User: My target is an LSM domain protein from Eubacteriales. What site does my nanobody sit on?

Target: MVNIWDFANSSIVKLRTIEGNEYKGKVVCVDDAEEDEEVTEDSITIDVKGKYIGFNQSEIEIIEEVK

Starting nanobody: QVQLVESGGGLVQPGGSLRLSCAASGSFSSADKMGWYRQAPGKQRELVAHITSRGKTNYADSVKGRFTISRDNAKNTVYLQMNSLKPEDTAVYYCNEMPRAGGIVLYIIDLNGDSWGQGTQVTVSS

The predicted pose of the binder on its target:
């Protein structure tokens, strides 16, 4: 399991989901899990060409800093 | 389909304060997070702060310690208290839902899409 907090200060990442979909974008934020029902695990938001896309930690198969 | 209306902007001097409001026309039915964004002239819209339905907050580094996002679910309203304002905070401020996308993706927000209100202008100038 990758640790998305290692990328909190990264400029650009490449991310592949457990479904095999790939995204590349600039890290916007990383949020910690809460006991709140809707946010049960840590998550990362990236900017993909003007779209903010959010992912839970468990949905991420691979994440790497680009360059 | 929720309509969002931003208000509370204005002209203030550096060091001043403003409180922005984001009123929804209906209850927040699908969003677990609400966000405040801003767009300075010639710049892309950027996230400033967001808040979950249970009140957990997150802030852009540029505003931490100066801005506070809050939420009143009974009034379907989200607020942004802005203190110690600086000229670089000058922008049009927008609120928006962060609705859950289908599948594995938690949400998708199109910064350039059609889901944005008119916003509220904040100008910090001496």
């Amino acid at each position: 399991m990758v640790n998305i907090w290692d990328f909190a200060n990264s400029s650009i990442v490449k991310l592949r989901t457990i479904e095999g979909n790939e995204y590349k974008g600039k890290v916007v934020c990383v949020d910690d899990a809460e006991e709140d029902e809707e946010v049960t695990e840590d998550s990362i938001t990236i900017d993909v060409k003007g779209k903010y896309i959010g992912f839970n930690q468990s949905e991420i198969e691979i994440i790497e800093e680009v360059k | 389909q929720v309509q969002l209306v931003e208000s509370g902007g204005g002209l203030v001097q550096p060091g001043g304060s403003l409180r922005l409001s984001c009123a929804a026309s209906g209850s927040f039915s699908s969003a677990d997070k609400m966000g405040w964004y801003r767009q300075a002239p010639g710049k892309q819209r950027e996230l400033v702060a967001h808040i979950t339905s249970r009140g957990k907050t997150n802030y852009a580094d540029s505003v931490k310690g100066r801005f506070t996002i809050s939420r009143d679910n009974a009034k379907n309203t989200v607020y942004l208290q802005m203190n110690s304002l600086k000229p670089e905070d000058t922008a049009v401020y927008y609120c928006n839902e962060m609705p859950r996308a289908g599948g594995i993706v938690l949400y998708i927000i199109d910064l350039n899409g059609d889901s944005w209100g008119q916003g509220t202008q904040v100008t910090v100038s001496s």

Advisor: It sits along an exposed strand, target G50 to G54, which pairs with the CDR3 backbone, while CDR1 and CDR2 meet an acidic stretch around target D31 to E34. Numbering is sequential along each chain, not by an antibody scheme. All structures and binding effects are predicted rather than measured, and may be mistaken.

User: So if I introduce R54Y/Y107Q/I109L/D110S in the first round, does binding go down?

Advisor: Yes, predicted binding drops sharply. Binder Y107 originally hydrogen-bonds to target T45, and binder D110 forms a salt bridge with target K51. Losing the ring and the charge may matter, but the variant cannot be placed reliably enough to tell.

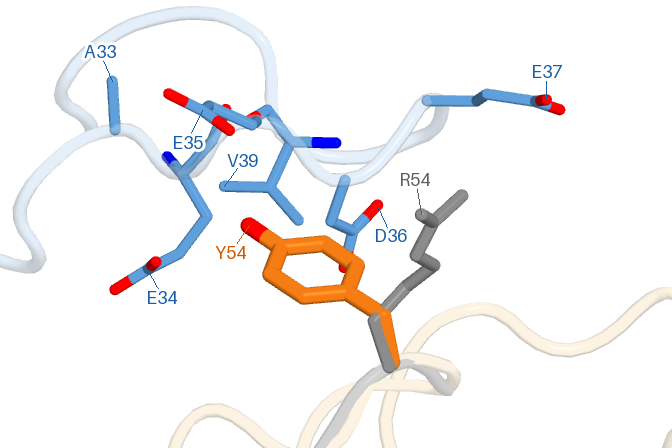
R54Y is overlaid on the earlier pose near target D36 and E37, with the old side chain gray, the new one orange and target residues blue. In every panel, a dashed line is a polar contact in that particular model; the description keeps to bonds found in a majority of the models.

User: Following K56H/I108Y/I109Y, how does the binder compare with the running best?

Advisor: It is predicted to bind worse than the start. There, binder K56 pairs with target D32, and binder I108 rests against target K51 and I53. Two tyrosines might crowd the paired strands, though no dependable pose confirms this.

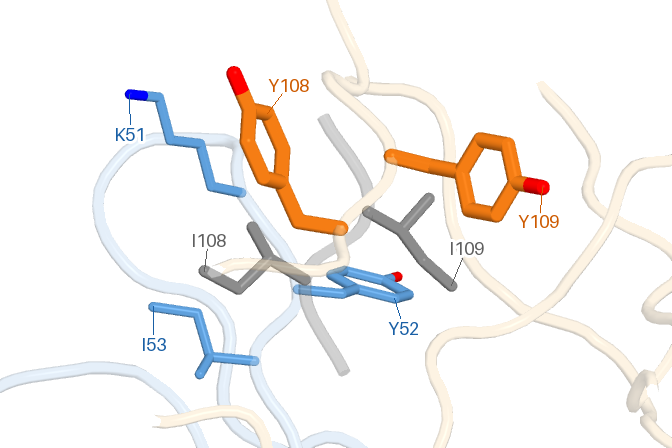
I108Y/I109Y is shown with target K51, Y52 and I53.

User: Is D32Y/T52F/I109N a gain-of-affinity change?

Advisor: No, it greatly reduces predicted affinity. Binder D32 and T52 make little or no contact beforehand, while binder I109 bonds backbone to backbone with target Y52. Asparagine suits strands poorly and may unsettle that pairing, but the new arrangement is uncertain.

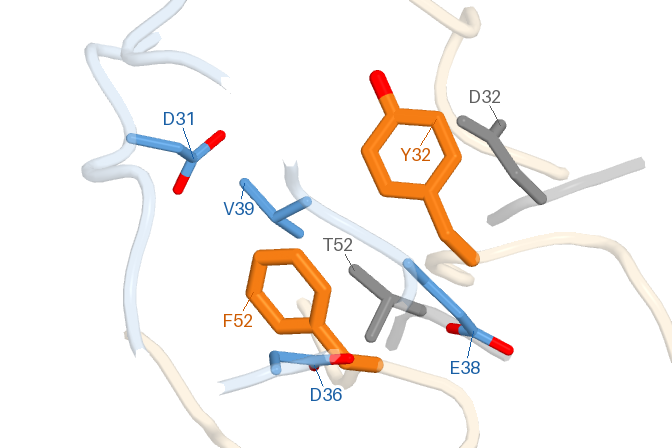
D32Y/T52F is shown with target D31, D36, E38 and V39.

User: What's the binding outcome of I109Q/L111M?

Advisor: A large predicted reduction. Binder L111 normally bonds to the backbone of target G50 and lies against target Y52. Two flexible side chains may hold this end of the strand less well, although the variant has no trustworthy pose.

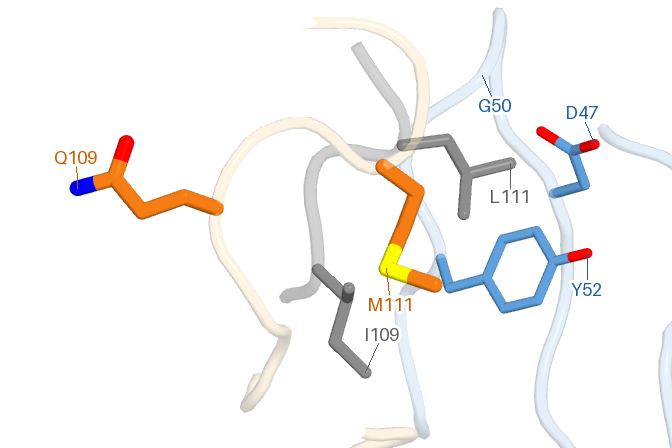
I109Q/L111M is shown with target D47, G50 and Y52.

User: Would I109Q/L111V hurt the binder's grip?

Advisor: Yes, it is expected to weaken binding. Both positions lose their backbone bonds, and the pose moves so that binder L106 pairs with target Y52 in place of binder residue 109. This suggests that the strand slips out of register.

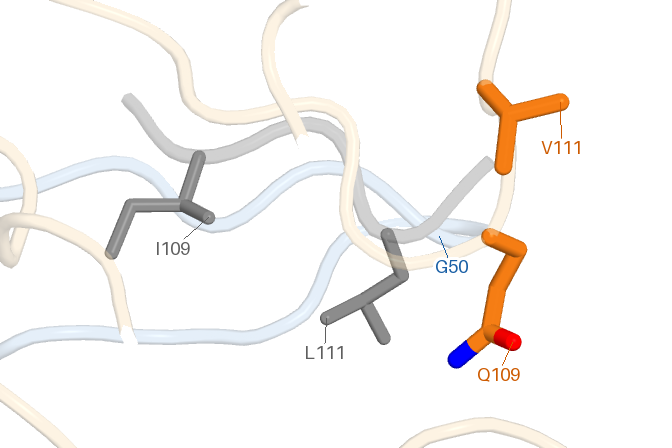
I109Q/L111V is shown near target G50, with the old binder overlaid on the new pose.

User: If I introduce T52S/K56R/I104D/I109V, does binding go down?

Advisor: No, predicted binding goes up, and this becomes the running best. Where binder I104 only packed, D104 hydrogen-bonds to target T17, N21 and Y23, polar partners that suit a carboxylate despite nearby target E19. Binder R56 moves its salt bridge from target D32 to E34, which binder S52 grazes. Binder V109, branched like isoleucine, keeps the strand pairing. No single replacement can take the credit.

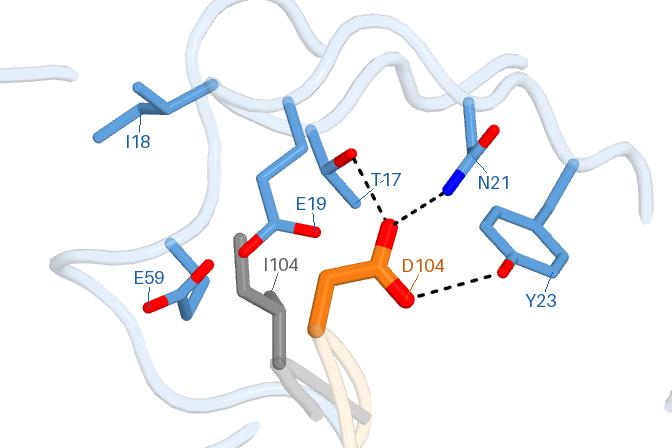
I104D is shown with target T17, E19, N21 and Y23.

User: Following D104K/D110S/L111I, how does it compare with the running best?

Advisor: It is predicted to bind worse. Binder K104 loses the aspartate's hydrogen bonds, and S110 gives up the salt bridge to target K51. Binder I111 keeps leucine's contacts, so the other two replacements are likelier causes.

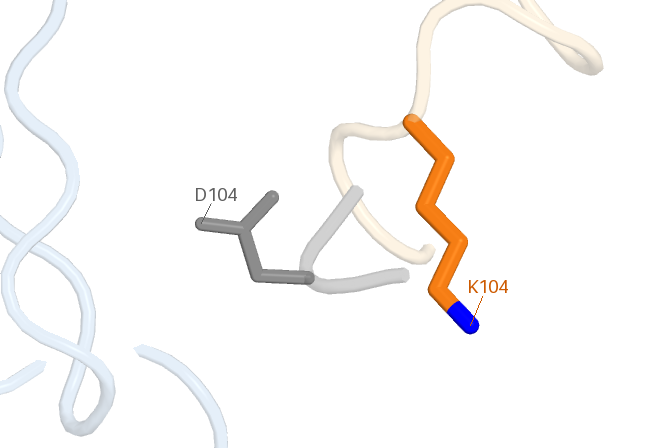
D104K is shown with the old binder overlaid on the new pose.

User: Does R56K/I108V gain affinity?

Advisor: No, predicted affinity is about unchanged, so the pair is not kept. Binder K56 still touches target E34 but lacks the salt bridge. Binder V108 still meets target I53, suggesting that a smaller branched side chain suffices there.

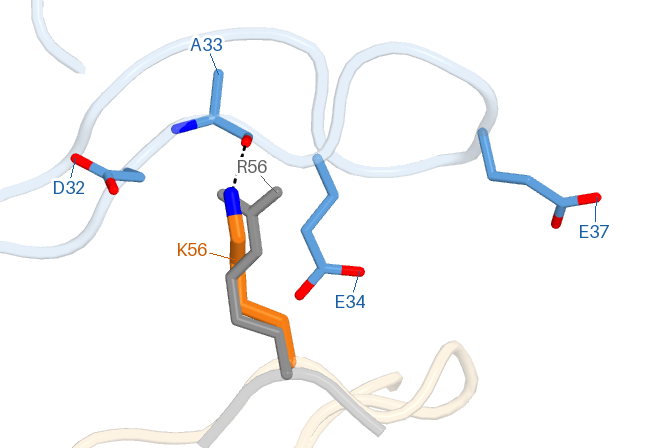
R56K is shown with target D32, A33, E34 and E37.

User: What's the binding outcome of A31L/D104S/I108V?

Advisor: A predicted improvement, and all three carry forward. Binder L31 makes no lasting contact, S104 drops the aspartate's hydrogen bonds, and V108 stays against target I53. The pose changes, bringing binder H50 against target C29 and D31 and binder P99 against target Y52, while binder L106 leaves target G54. The replaced residues' own contacts do not explain the gain.

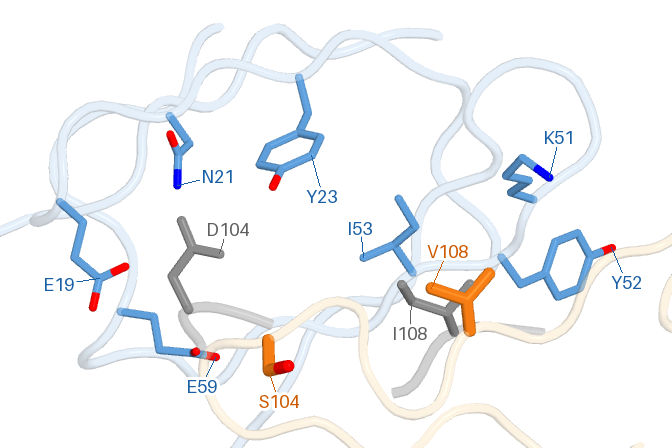
D104S/I108V is shown with target N21, Y23, K51 and I53.

User: Would D32E/R54A/R100N/G103N hurt the grip?

Advisor: Yes, modelled binding weakens. Binder R54 forms a salt bridge with target D36 and lies along target E34, whereas alanine only brushes the latter. Binder N103 loses glycine's backbone bond to target E59. Removing two arginines probably also suits this acidic surface poorly.

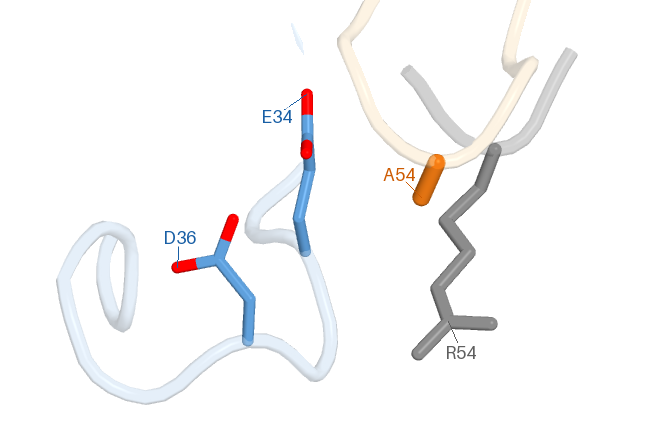
R54A is shown with target E34 and D36.

User: If I introduce S52V/R56K/G103P/D110E, does binding go down?

Advisor: Yes, it falls steeply in the prediction. Binder V52 has no hydroxyl to bond with target E34, and P103 loses the backbone bond to target E59. Binder K56 and E110 keep their charges yet lose the salt bridges to target D32 and K51, respectively, so geometry seems to matter alongside charge.

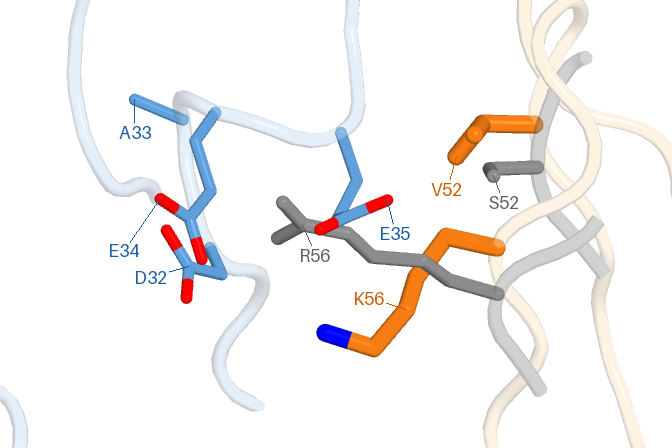
S52V/R56K is shown with target D32, E34 and E35.

User: Following P99F/G102A, how does it compare with the running best?

Advisor: It is predicted to bind far worse. Binder P99 nestles against target T45, Y52 and I53, but in the altered pose neither new residue holds a contact. The loop may depend on proline's rigidity, glycine's freedom to turn, or both.

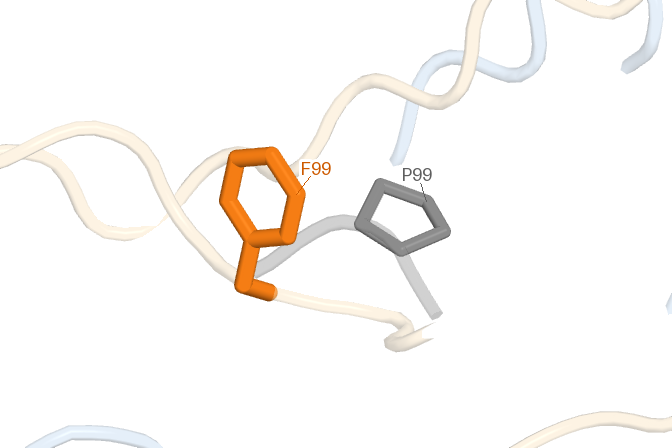
P99F is shown with the old binder overlaid on the new pose.

User: Is D32N/R56F/N58V a gain-of-affinity change?

Advisor: No, computed affinity falls a long way. Binder F56 leans on target E34 but cannot replace arginine's salt bridge to target D32. Binder V58 meets target D31, and binder R54 loses its bridge as the pose moves. Hydrophobic groups against carboxylates are probably a poor trade.

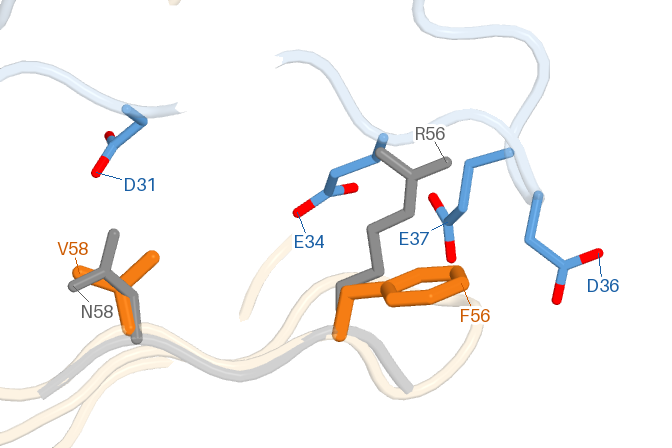
R56F/N58V is shown near target D31 and E34, with the old binder overlaid on the new pose.

User: What's the binding outcome of S52T/R54G/M98R/V105I?

Advisor: A predicted reduction. Binder T52 keeps the hydrogen bond to target E34, I105 gains packing against target Y23 and I53, and binder R98 finds no stable partner. Binder G54 loses the bridge to target D36, which may outweigh the added packing, though the pose also changes.

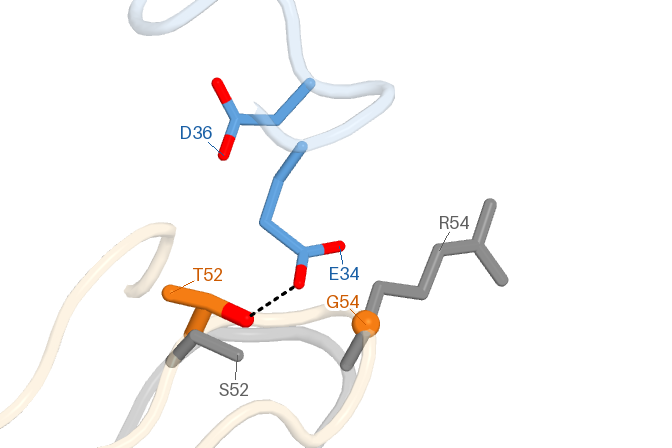
S52T/R54G is shown with target E34 and D36.

User: Would R100G/A101L/G102M hurt the grip?

Advisor: Yes, it is expected to weaken binding greatly. Binder A101 fits against target G54, F55 and N56, whereas leucine reaches only the last. Binder M102 makes no lasting contact. This turn may have little room for bulk.

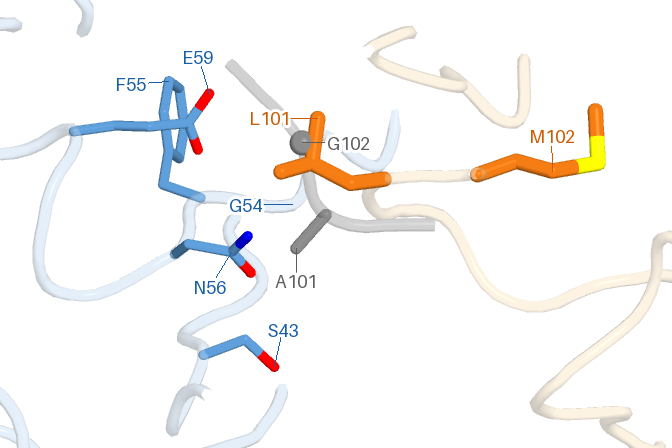
A101L/G102M is shown with target G54, F55 and N56.

User: If I introduce P99I/A101L/V108D/D110T, does binding go down?

Advisor: Yes, predicted binding drops heavily. Binder D108 puts a charge where valine met hydrophobic target I53, and binder T110 removes the charge that paired with target K51. Without a reliable pose, these are only plausible causes.

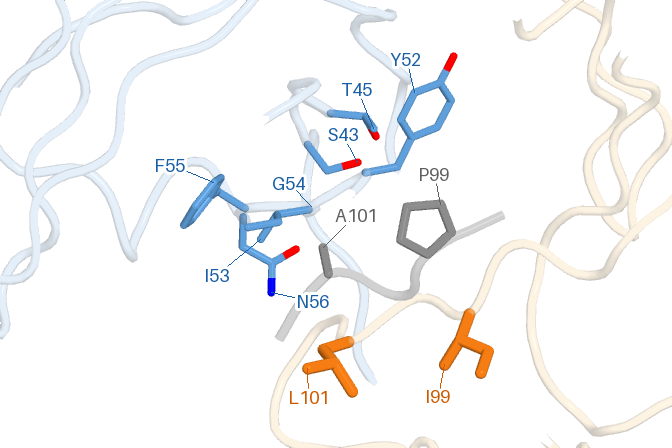
P99I/A101L is overlaid on the earlier pose near target T45, Y52 and F55.

User: Following M98F/S104D, how does it compare with the running best?

Advisor: It is predicted to bind better, and both replacements are kept. Binder D104 regains hydrogen bonds to target T17, N21 and Y23, despite like charges at target E19 and E59. The pose adjusts, so binder R100 pairs with target E38 and binder L106 bonds to target G54 again. Binder F98 has no stable contact but could shape the loop, so credit cannot be divided.

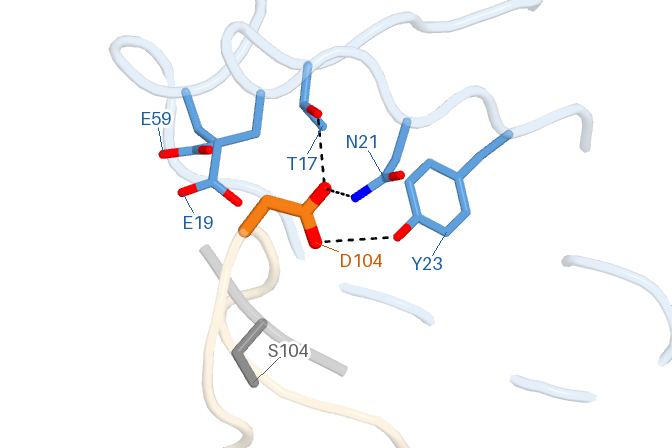
S104D is shown with target T17, N21, Y23 and E59.

User: Does S52H/Y107R/V109I gain affinity?

Advisor: No, predicted affinity is much lower. Binder H52 and I109 preserve their positions' contacts, but R107 loses tyrosine's packing and hydrogen bonds with target T45 and G54. The pose moves, and binder K33 loses its bridge to target D31. The missing tyrosine is the likeliest cause.

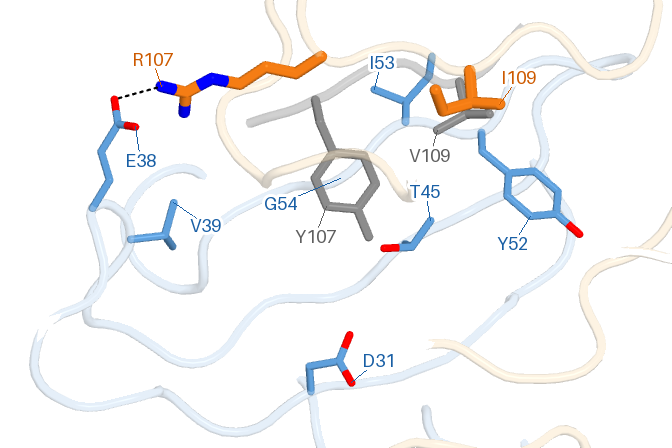
Y107R/V109I is shown with target T45, Y52 and G54.

User: What's the binding outcome of S53K/Y107I/L111I/N112D?

Advisor: A large computed reduction. Binder I107 also loses contact with target T45 and G54, suggesting that hydrophobicity alone cannot replace tyrosine. Binder K53 loses a backbone bond to target E37, while contacts at binder I111 and D112 are unchanged.

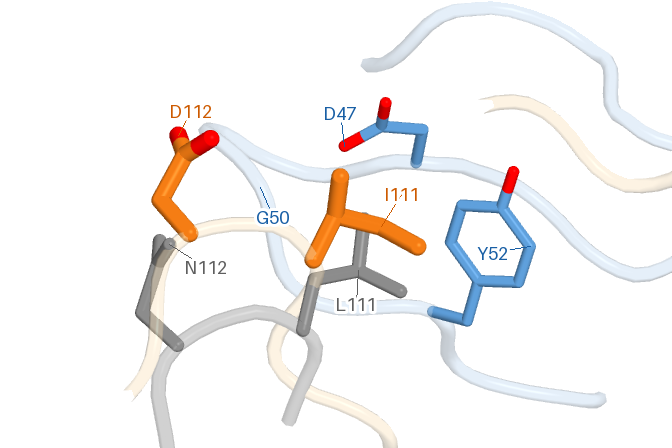
L111I/N112D is shown with target D47, G50 and Y52.

User: Which design is best overall?

Advisor: The one carrying A31L/T52S/K56R/M98F/I104D/I108V/I109V. It is predicted to bind far better than the start, with moderate confidence in its interface.

Final nanobody: QVQLVESGGGLVQPGGSLRLSCAASGSFSSLDKMGWYRQAPGKQRELVAHISSRGRTNYADSVKGRFTISRDNAKNTVYLQMNSLKPEDTAVYYCNEFPRAGGDVLYVVDLNGDSWGQGTQVTVSS

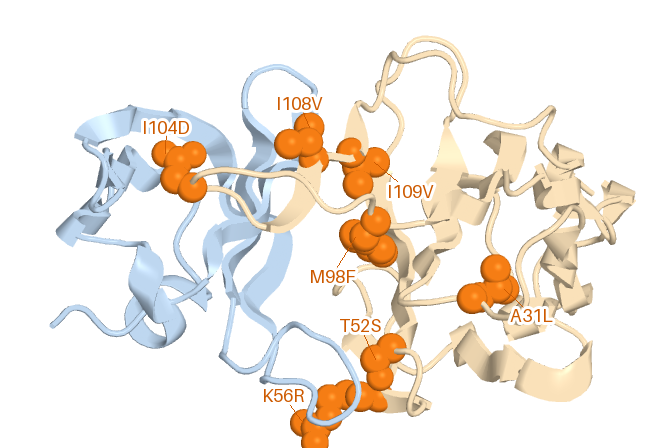
The final complex shows the target in pale blue and the binder in pale orange, with side chains that differ from the start as orange spheres.

User: What does this target want from a binder?

Advisor: The predictions favor a CDR3 strand, binder 106 to 111, paired with target G50 to G54. On the binder, that means tyrosine at 107, compact branched residues at 108 and 109, aspartate at 110 and a leucine-like residue at 111. Binder D104 suits target T17, N21 and Y23, although serine there also appears in an improved design.

Against the acidic stretch, they favor positive charge at binder K33, R54 and R56, with a small hydroxyl side chain at 52. Binder framework residues Y37 and L47, never varied, cover target Y52.

They disfavor replacing binder Y107 or D110, stripping charge from CDR2, putting polar or bulky residues at 109, and enlarging 99 or 101 to 103. Every round combines replacements, so each of these preferences remains an inference.